User: The target is a bacterial carrier domain-containing protein.

Target sequence: MRWATLTSRSGDGSLTAIRLEPEAIAKALATFINATIMARGHPVQPDDDLELAGLDSMALLKILLFIEAEYGFWMPDEDLVEGNIRTARALARYVSGRRSEP

Starting nanobody, numbered sequentially: EVQLVESGGGLVQPGGSLRLSCAASGVTFFTIRMGWFRQAPGKGREFVATHIRGFLSRRTNYADSVKGRFTISRDNAGNSVYLQMNSLRAEDTAVYYCLFELYSPSDVDGTVEYWGQGTQVTVSS

Computed backbone of the complex, before any changes:
């Protein structure tokens, strides 16, 4: 019985699938970072190193809160590693992978 | 609310070793600093070691009196902090307290500090 999966509007329709594509997530993350964290600075691109761009631990917290609000899960502390968080694209791949797992 | 429980203290001979542990329970949503402080009888509380989070990088700092003998570390989940104490001396005798510092969710740029109850370390022949 798969009632929860079939009744979920976030798991149905092409607009929901596009929102969860890695490229869409990366764009959403970069938009958030640029609007909220880098408001007066040079905008970041999806492949820019976020620490070198000047983001600190407060910026990381804001990104994690954004991910929770938009994608429904909290990144565990053990996953906050270079391969997952160095760039918006890395974060997007992590988020996409978490949302597509059974 | 966050609660911290230290363990691993005790009586040890000079030159010996102890490993202190501090486990956090409750919501440790996002910890920016973990540390160890100590207080000897009749003295003020003094800094021993810290571990500080940046975006990706992490930094450790030690009091000069313990450098090379003490090592701070954490678990992968970030809910525990440890202090490996080697080559212990009589002057290391103190109550050791752990510290977790978190960003305050309700106060921009604010932080909240949580302290453990303390664990006694006694270095005596």
């Amino acid at each position: 019985m798969r009632w929860a999966t079939l009744t979920s509007r976030s798991g149905d329709g092409s607009l929901t699938a596009i929102r969860l594509e890695p490229e869409a997530i990366a764009k959403a993350l970069a938009t958030f970072i640029n609007a909220t964290i880098m408001a007066r600075g040079h905008p970041v691109q999806p492949d820019d190193d976020l620490e070198l761009a000047g983001l600190d631990s407060m910026a990381l917290l804001k990104i994690l809160l954004f991910i929770e609000a938009e994608y429904g899960f909290w990144m565990p502390d053990e996953d906050l590693v270079e391969g997952n968080i160095r760039t918006a694209r890395a974060l997007a791949r992590y988020v996409s992978g978490r949302r597509s797992e059974p | 609310e966050v609660q911290l429980v230290e363990s691993g203290g005790g009586l040890v001979q000079p030159g010996g070793s102890l490993r202190l542990s501090c486990a956090a329970s409750g919501v440790t949503f996002f910890t920016i600093r973990m540390g160890w402080f100590r207080q000897a009888p009749g003295k003020g509380r003094e800094f021993v070691a810290t571990h500080i989070r940046g975006f990706l990088s992490r930094r450790t700092n030690y009091a000069d009196s313990v450098k090379g003998r003490f090592t701070i570390s954490r678990d992968n989940a970030g809910n525990s902090v440890y202090l490996q104490m080697n080559s212990l001396r009589a002057e290391d005798t103190a109550v050791y307290y752990c510290l977790f510092e978190l960003y305050s969710p309700s106060d921009v740029d604010g932080t909240v500090e949580y302290w453990g109850q303390g664990t006694q370390v006694t270095v005596s022949s």

Reply: All structures and binding changes here come from a prediction model, not from measurement.

User: What does the first trial, Phe29 to Val in the binder's CDR1, do?

Reply: Predicted affinity holds steady, so the starting design remains the template. Phe29 lies against the target's Leu65, whereas valine meets its Trp74, apparently an even trade of hydrophobic contacts.

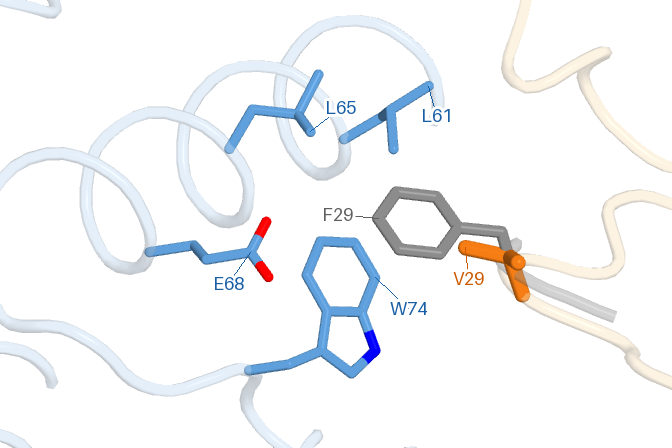
Phe29 to Val near the target's Leu65 and Trp74, with the old side chain gray, the new one orange and target residues blue. The close-ups each come from a single predicted structure, whose polar contacts are dashed; the discussion ignores those that don't recur across predictions.

User: What about Leu56 to Phe in CDR2, with Pro105 to Leu in CDR3?

Reply: Predicted affinity rises, and both mutations enter the template. Leu56 touches the target's Val81, Glu82 and Ile85. The broader ring gives up Val81 but adds packing against Asp49, Glu51 and Arg86, keeping the backbone hydrogen bond to Glu51. Neither residue at binder position 105 makes lasting contact, so the ring is the likelier cause, though this trial cannot separate them.

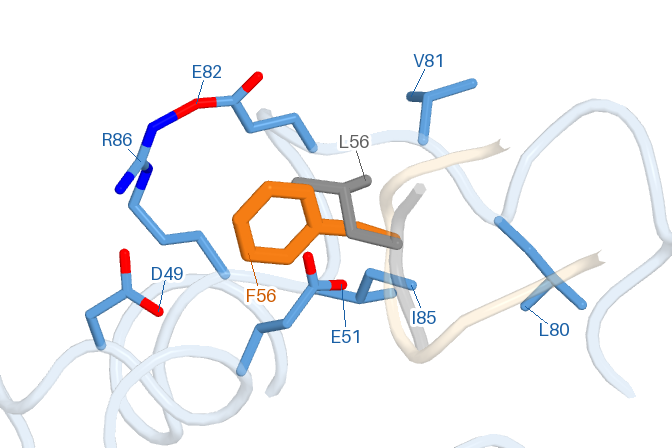
Leu56 to Phe among the target's Asp49, Glu51, Ile85 and Arg86.

User: And Phe29 to Met, with Phe56 back to Leu?

Reply: This pair scores below the template. Methionine rests on the target's Trp74, which the template's Phe29 only grazes, but leucine loses the ring's packing against Asp49, Glu51 and Arg86. That smaller footprint may explain the drop.

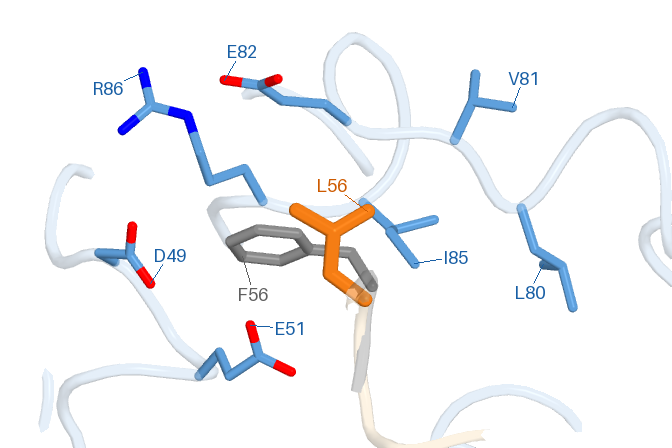
Phe56 to Leu near the target's Asp49, Glu82 and Arg86.

User: How does the binder's Ser57 to Asp fare in CDR2?

Reply: The modelled interaction gets much weaker. Serine hydrogen-bonds to the target's Glu51 through both backbone and side chain, while aspartate puts a negative charge beside that glutamate. Repulsion probably unsettles the loop: the binder's Phe55 also loses its backbone bond to Glu51, and Phe56 leaves the target's Asp49.

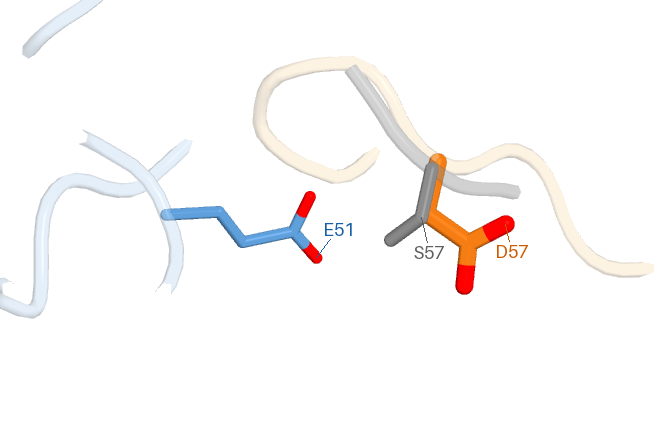
Ser57 to Asp beside the target's Glu51.

User: What happens with Arg53 to Lys and Gly54 to Ser, both in CDR2?

Reply: Predicted affinity falls sharply, and the model cannot place the binder reliably. In the template, Arg53 touches the target's Ser57 and forms a salt bridge with Asp77, while Gly54 skims Glu51, Asp56 and Ser57. Lysine keeps the charge but has different reach, and serine may restrict the loop. Either could be responsible.

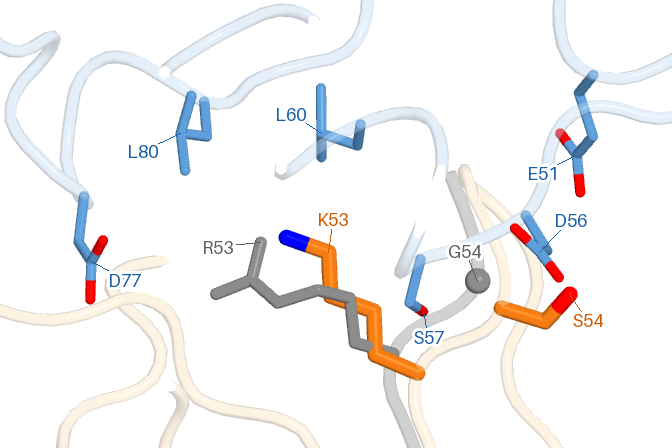
Arg53 to Lys and Gly54 to Ser near the target's Asp56, Ser57 and Asp77.

User: What does Phe56 to His do?

Reply: It scores about level with the template, which stays. Histidine keeps all of phenylalanine's contacts and adds a hydrogen bond to the target's Asp49. This largely charged patch seems to accept a flat ring, polar or not.

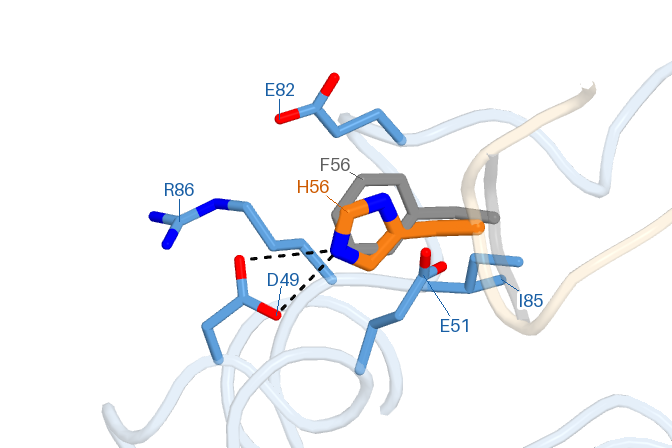
Phe56 to His near the target's Asp49, Glu51 and Arg86.

User: And its neighbor, Phe55 to Gln?

Reply: Predicted affinity drops steeply. Phe55 nestles against the target's Leu50, Glu51, Leu55, Leu60, Ile63 and Ile85, with a backbone bond to Glu51. The variant has no dependable pose, plausibly because a polar amide suits this mostly hydrophobic pocket poorly.

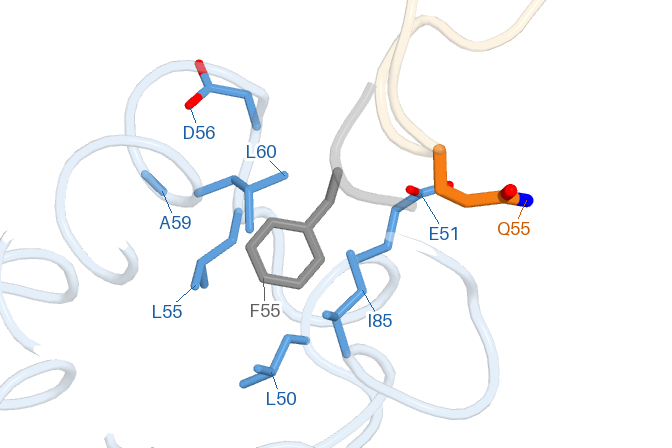
Phe55 to Gln, laid onto the template's pose, near the target's Leu50, Leu60 and Ile85.

User: What about Phe30 to His in CDR1, with Phe55 to Trp?

Reply: The pair scores far below the template, with its placement uncertain. Phe30 normally covers the target's helical Ser57, Leu60, Leu61 and Leu64, plus Leu80. Histidine may be too polar there, or tryptophan too bulky for Phe55's pocket.

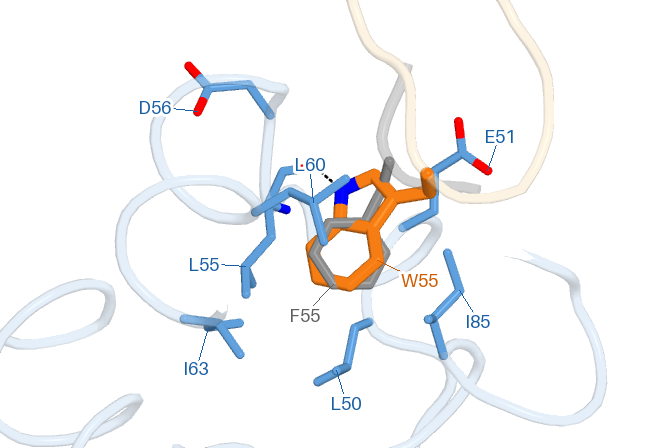
Phe55 to Trp near the target's Leu50, Leu60 and Ile63.

User: Next is Phe55 to Arg, with Leu105 to Met.

Reply: The modelled interaction weakens greatly, and no trustworthy pose emerges. The binder's Leu105 has no lasting contact to lose, so suspicion falls on arginine, whose charge would be costly to bury among the target's leucines and isoleucines.

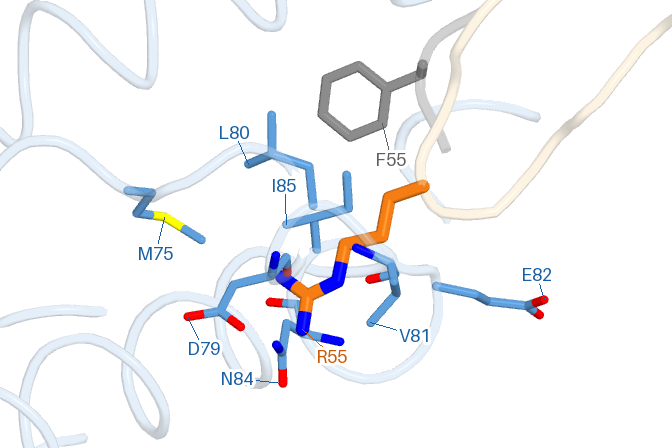
Phe55 to Arg, laid onto the template's pose, with the target's Leu80, Val81 and Ile85.

User: How does Phe30 to Gln do alone?

Reply: Predicted affinity falls a long way, and the binder's position becomes unclear. Glutamine is probably a poor substitute for a hydrophobic ring on the target's leucine-rich helix.

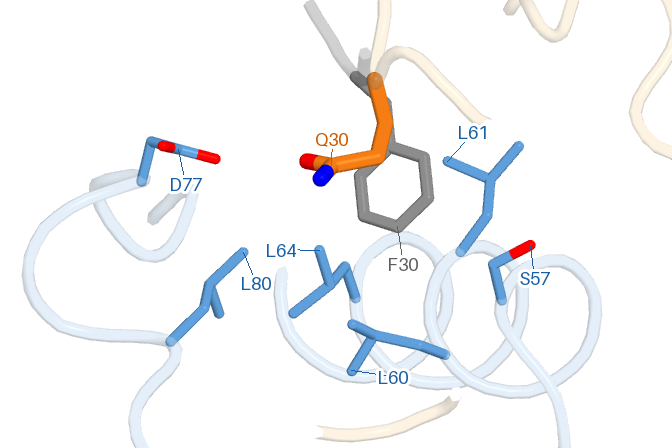
Phe30 to Gln near the target's Leu60, Leu61 and Leu64.

User: What about Tyr103 to Phe in CDR3?

Reply: The modelled interaction is essentially unchanged, as is the template. Both rings lie against the target's Met58 and Leu61, so the hydroxyl appears dispensable.

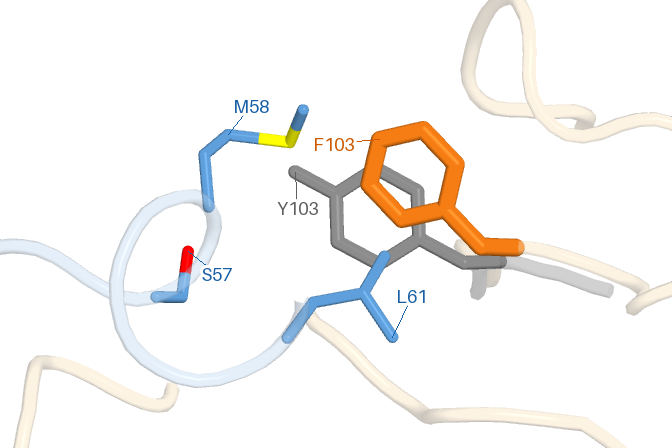
Tyr103 to Phe beside the target's Met58 and Leu61.

User: And Tyr103 to Ser, with Leu105 to Val?

Reply: Predicted affinity hardly moves, and neither mutation is kept. Serine still touches the target's Met58 but loses Leu61, while valine, like Leu105, finds no stable partner. Even the ring at binder position 103 seems optional.

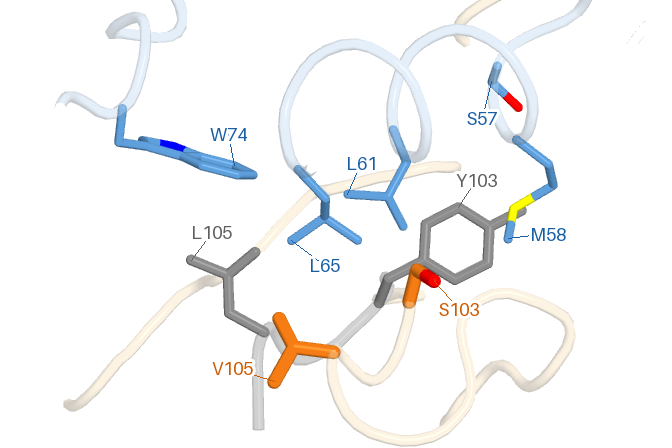
Tyr103 to Ser and Leu105 to Val, with the target's Met58, Leu61 and Leu65.

User: What does Phe30 to Arg do?

Reply: It scores far below the template. No reliable pose shows the new contacts, but arginine would bring a charge onto the target leucines that Phe30 covers, a likely mismatch.

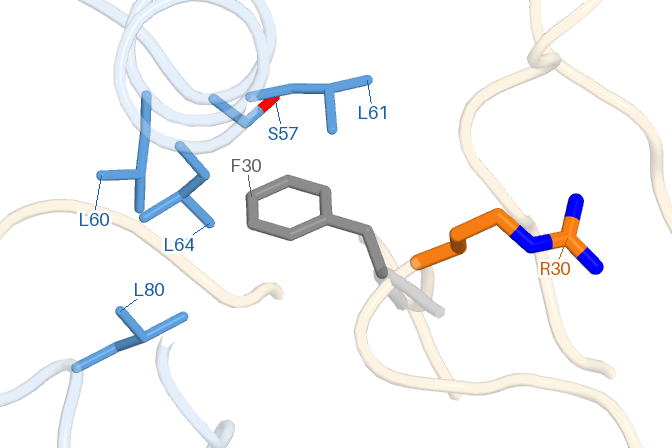
Phe30 to Arg, laid onto the template's pose, near the target's Leu60, Leu61 and Leu64.

User: How about Arg53 to Ser, with Phe56 to Lys?

Reply: The modelled interaction gets far weaker, leaving the pose in doubt. Serine cannot make Arg53's salt bridge to the target's Asp77, and lysine lacks the flat face Phe56 presents to Asp49 and Arg86. Their separate effects are unknown.

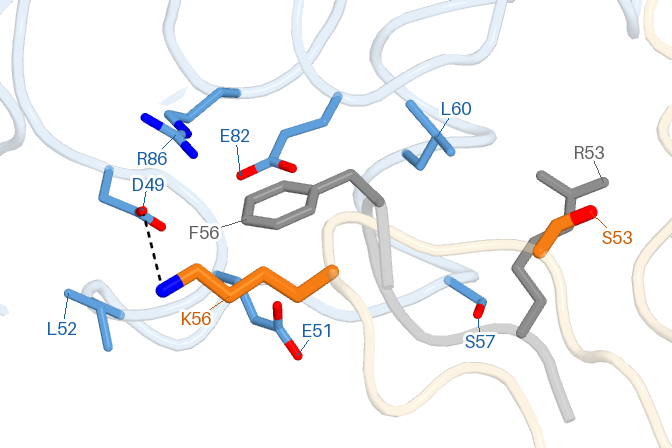
Arg53 to Ser and Phe56 to Lys, with the target's Asp49, Ser57 and Arg86.

User: And the binder's Ser57 to Gly?

Reply: Predicted affinity falls. Serine's hydrogen bonds to the target's Glu51 give way to a faint touch, and the binder's Phe55 and Phe56 lose their backbone bonds to it too. Serine thus appears to steady the loop around that glutamate.

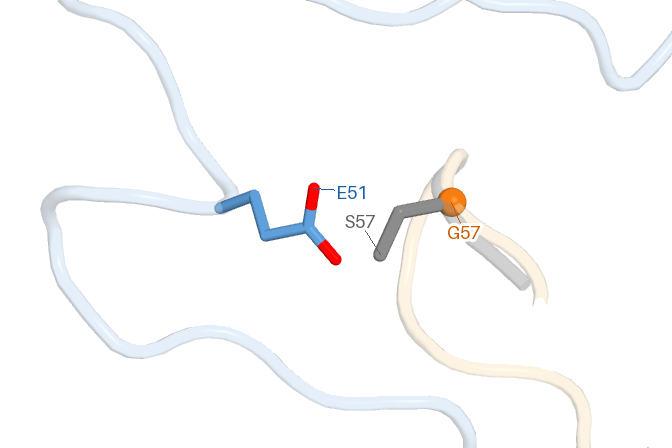
Ser57 to Gly beside the target's Glu51.

User: What happens with Gly54 to Met and Phe55 to Leu?

Reply: The modelled interaction gets weaker. Methionine gains a backbone-to-backbone hydrogen bond with the target's Ser57, which glycine only brushes. The new leucine stays in the pocket but misses the target's Ile63 and Ile85. Incomplete filling could explain the drop, though methionine may contribute.

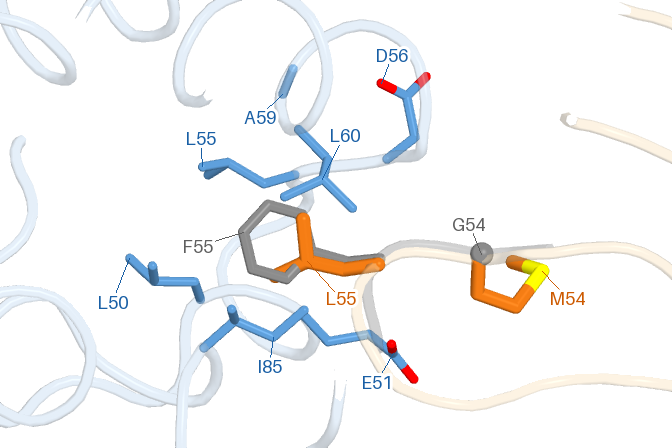
Gly54 to Met and Phe55 to Leu near the target's Leu50, Leu60 and Ile85.

User: What about the binder's Ser57 to Tyr and Arg58 to Ser, in CDR2?

Reply: Together they score below the template. Tyrosine leans on the target's Glu51 and keeps the backbone bond, but serine's side-chain bond disappears, as does the backbone bond from the binder's Phe55. Replacing Arg58 also removes a salt bridge to the target's Asp77. Either loss could matter.

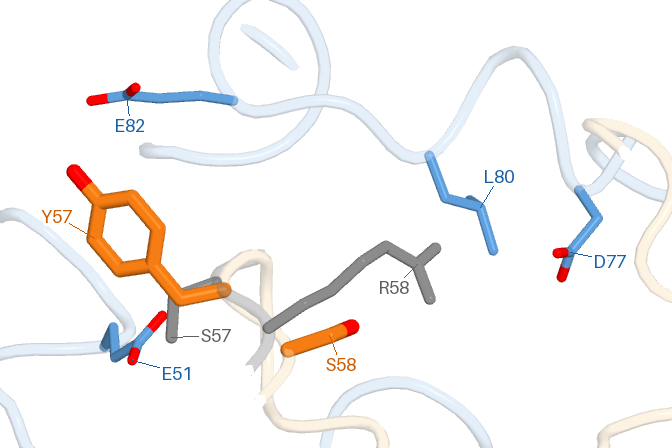
Ser57 to Tyr and Arg58 to Ser near the target's Glu51 and Asp77.

User: And Thr28 to Arg in CDR1?

Reply: Predicted affinity rises, making this the new template. Threonine has no lasting contact, whereas arginine forms a salt bridge with the target's helical Glu68. Its length and positive charge likely extend the interface to an unused partner.

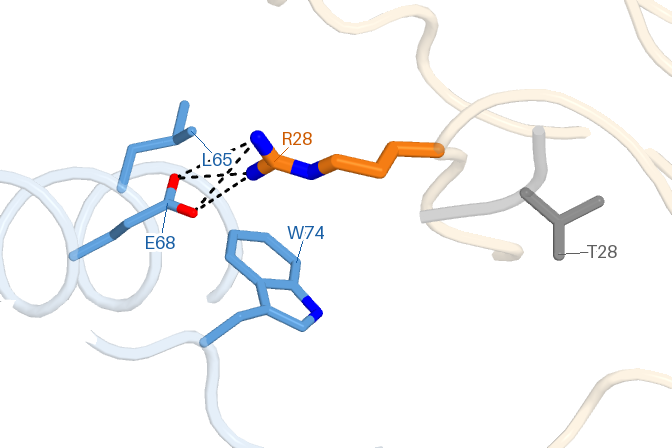
Thr28 to Arg near the target's Leu65, Glu68 and Trp74, with the old binder laid onto the new pose.

User: Which design is best overall, and what does this target want?

Reply: The best carries Thr28 to Arg, Leu56 to Phe and Pro105 to Leu. It scores above the start, with a confidently predicted interface.

Final sequence: EVQLVESGGGLVQPGGSLRLSCAASGVRFFTIRMGWFRQAPGKGREFVATHIRGFFSRRTNYADSVKGRFTISRDNAGNSVYLQMNSLRAEDTAVYYCLFELYSLSDVDGTVEYWGQGTQVTVSS

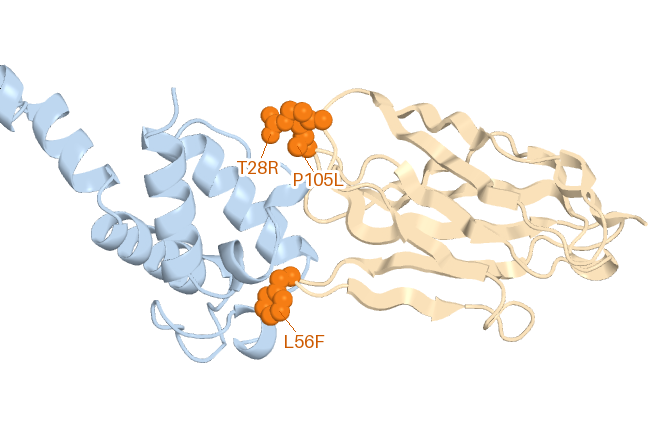
The final complex, with the target pale blue, the binder pale orange and side chains that differ from the start as orange spheres.

The predictions favor two phenylalanine anchors on the binder: Phe30 on the target's Leu60, Leu61 and Leu64, and Phe55 in the pocket formed by its Leu50, Leu55, Leu60, Ile63 and Ile85. They also favor a flat ring, Phe or His, at binder position 56, and serine at 57 to hold the target's Glu51.

Around this core, the binder's Arg28 pairs with the target's Glu68, while Arg53, Arg58 and framework Arg74 meet its Asp77. Arg53, Gly54 and Arg58 look worth keeping, though none is tested alone. Binder positions 29, 103 and 105 appear tolerant. The predictions argue against polar or charged replacements for either anchor, a negative charge beside the target's Glu51, and removing the serine hydroxyl that bonds to it.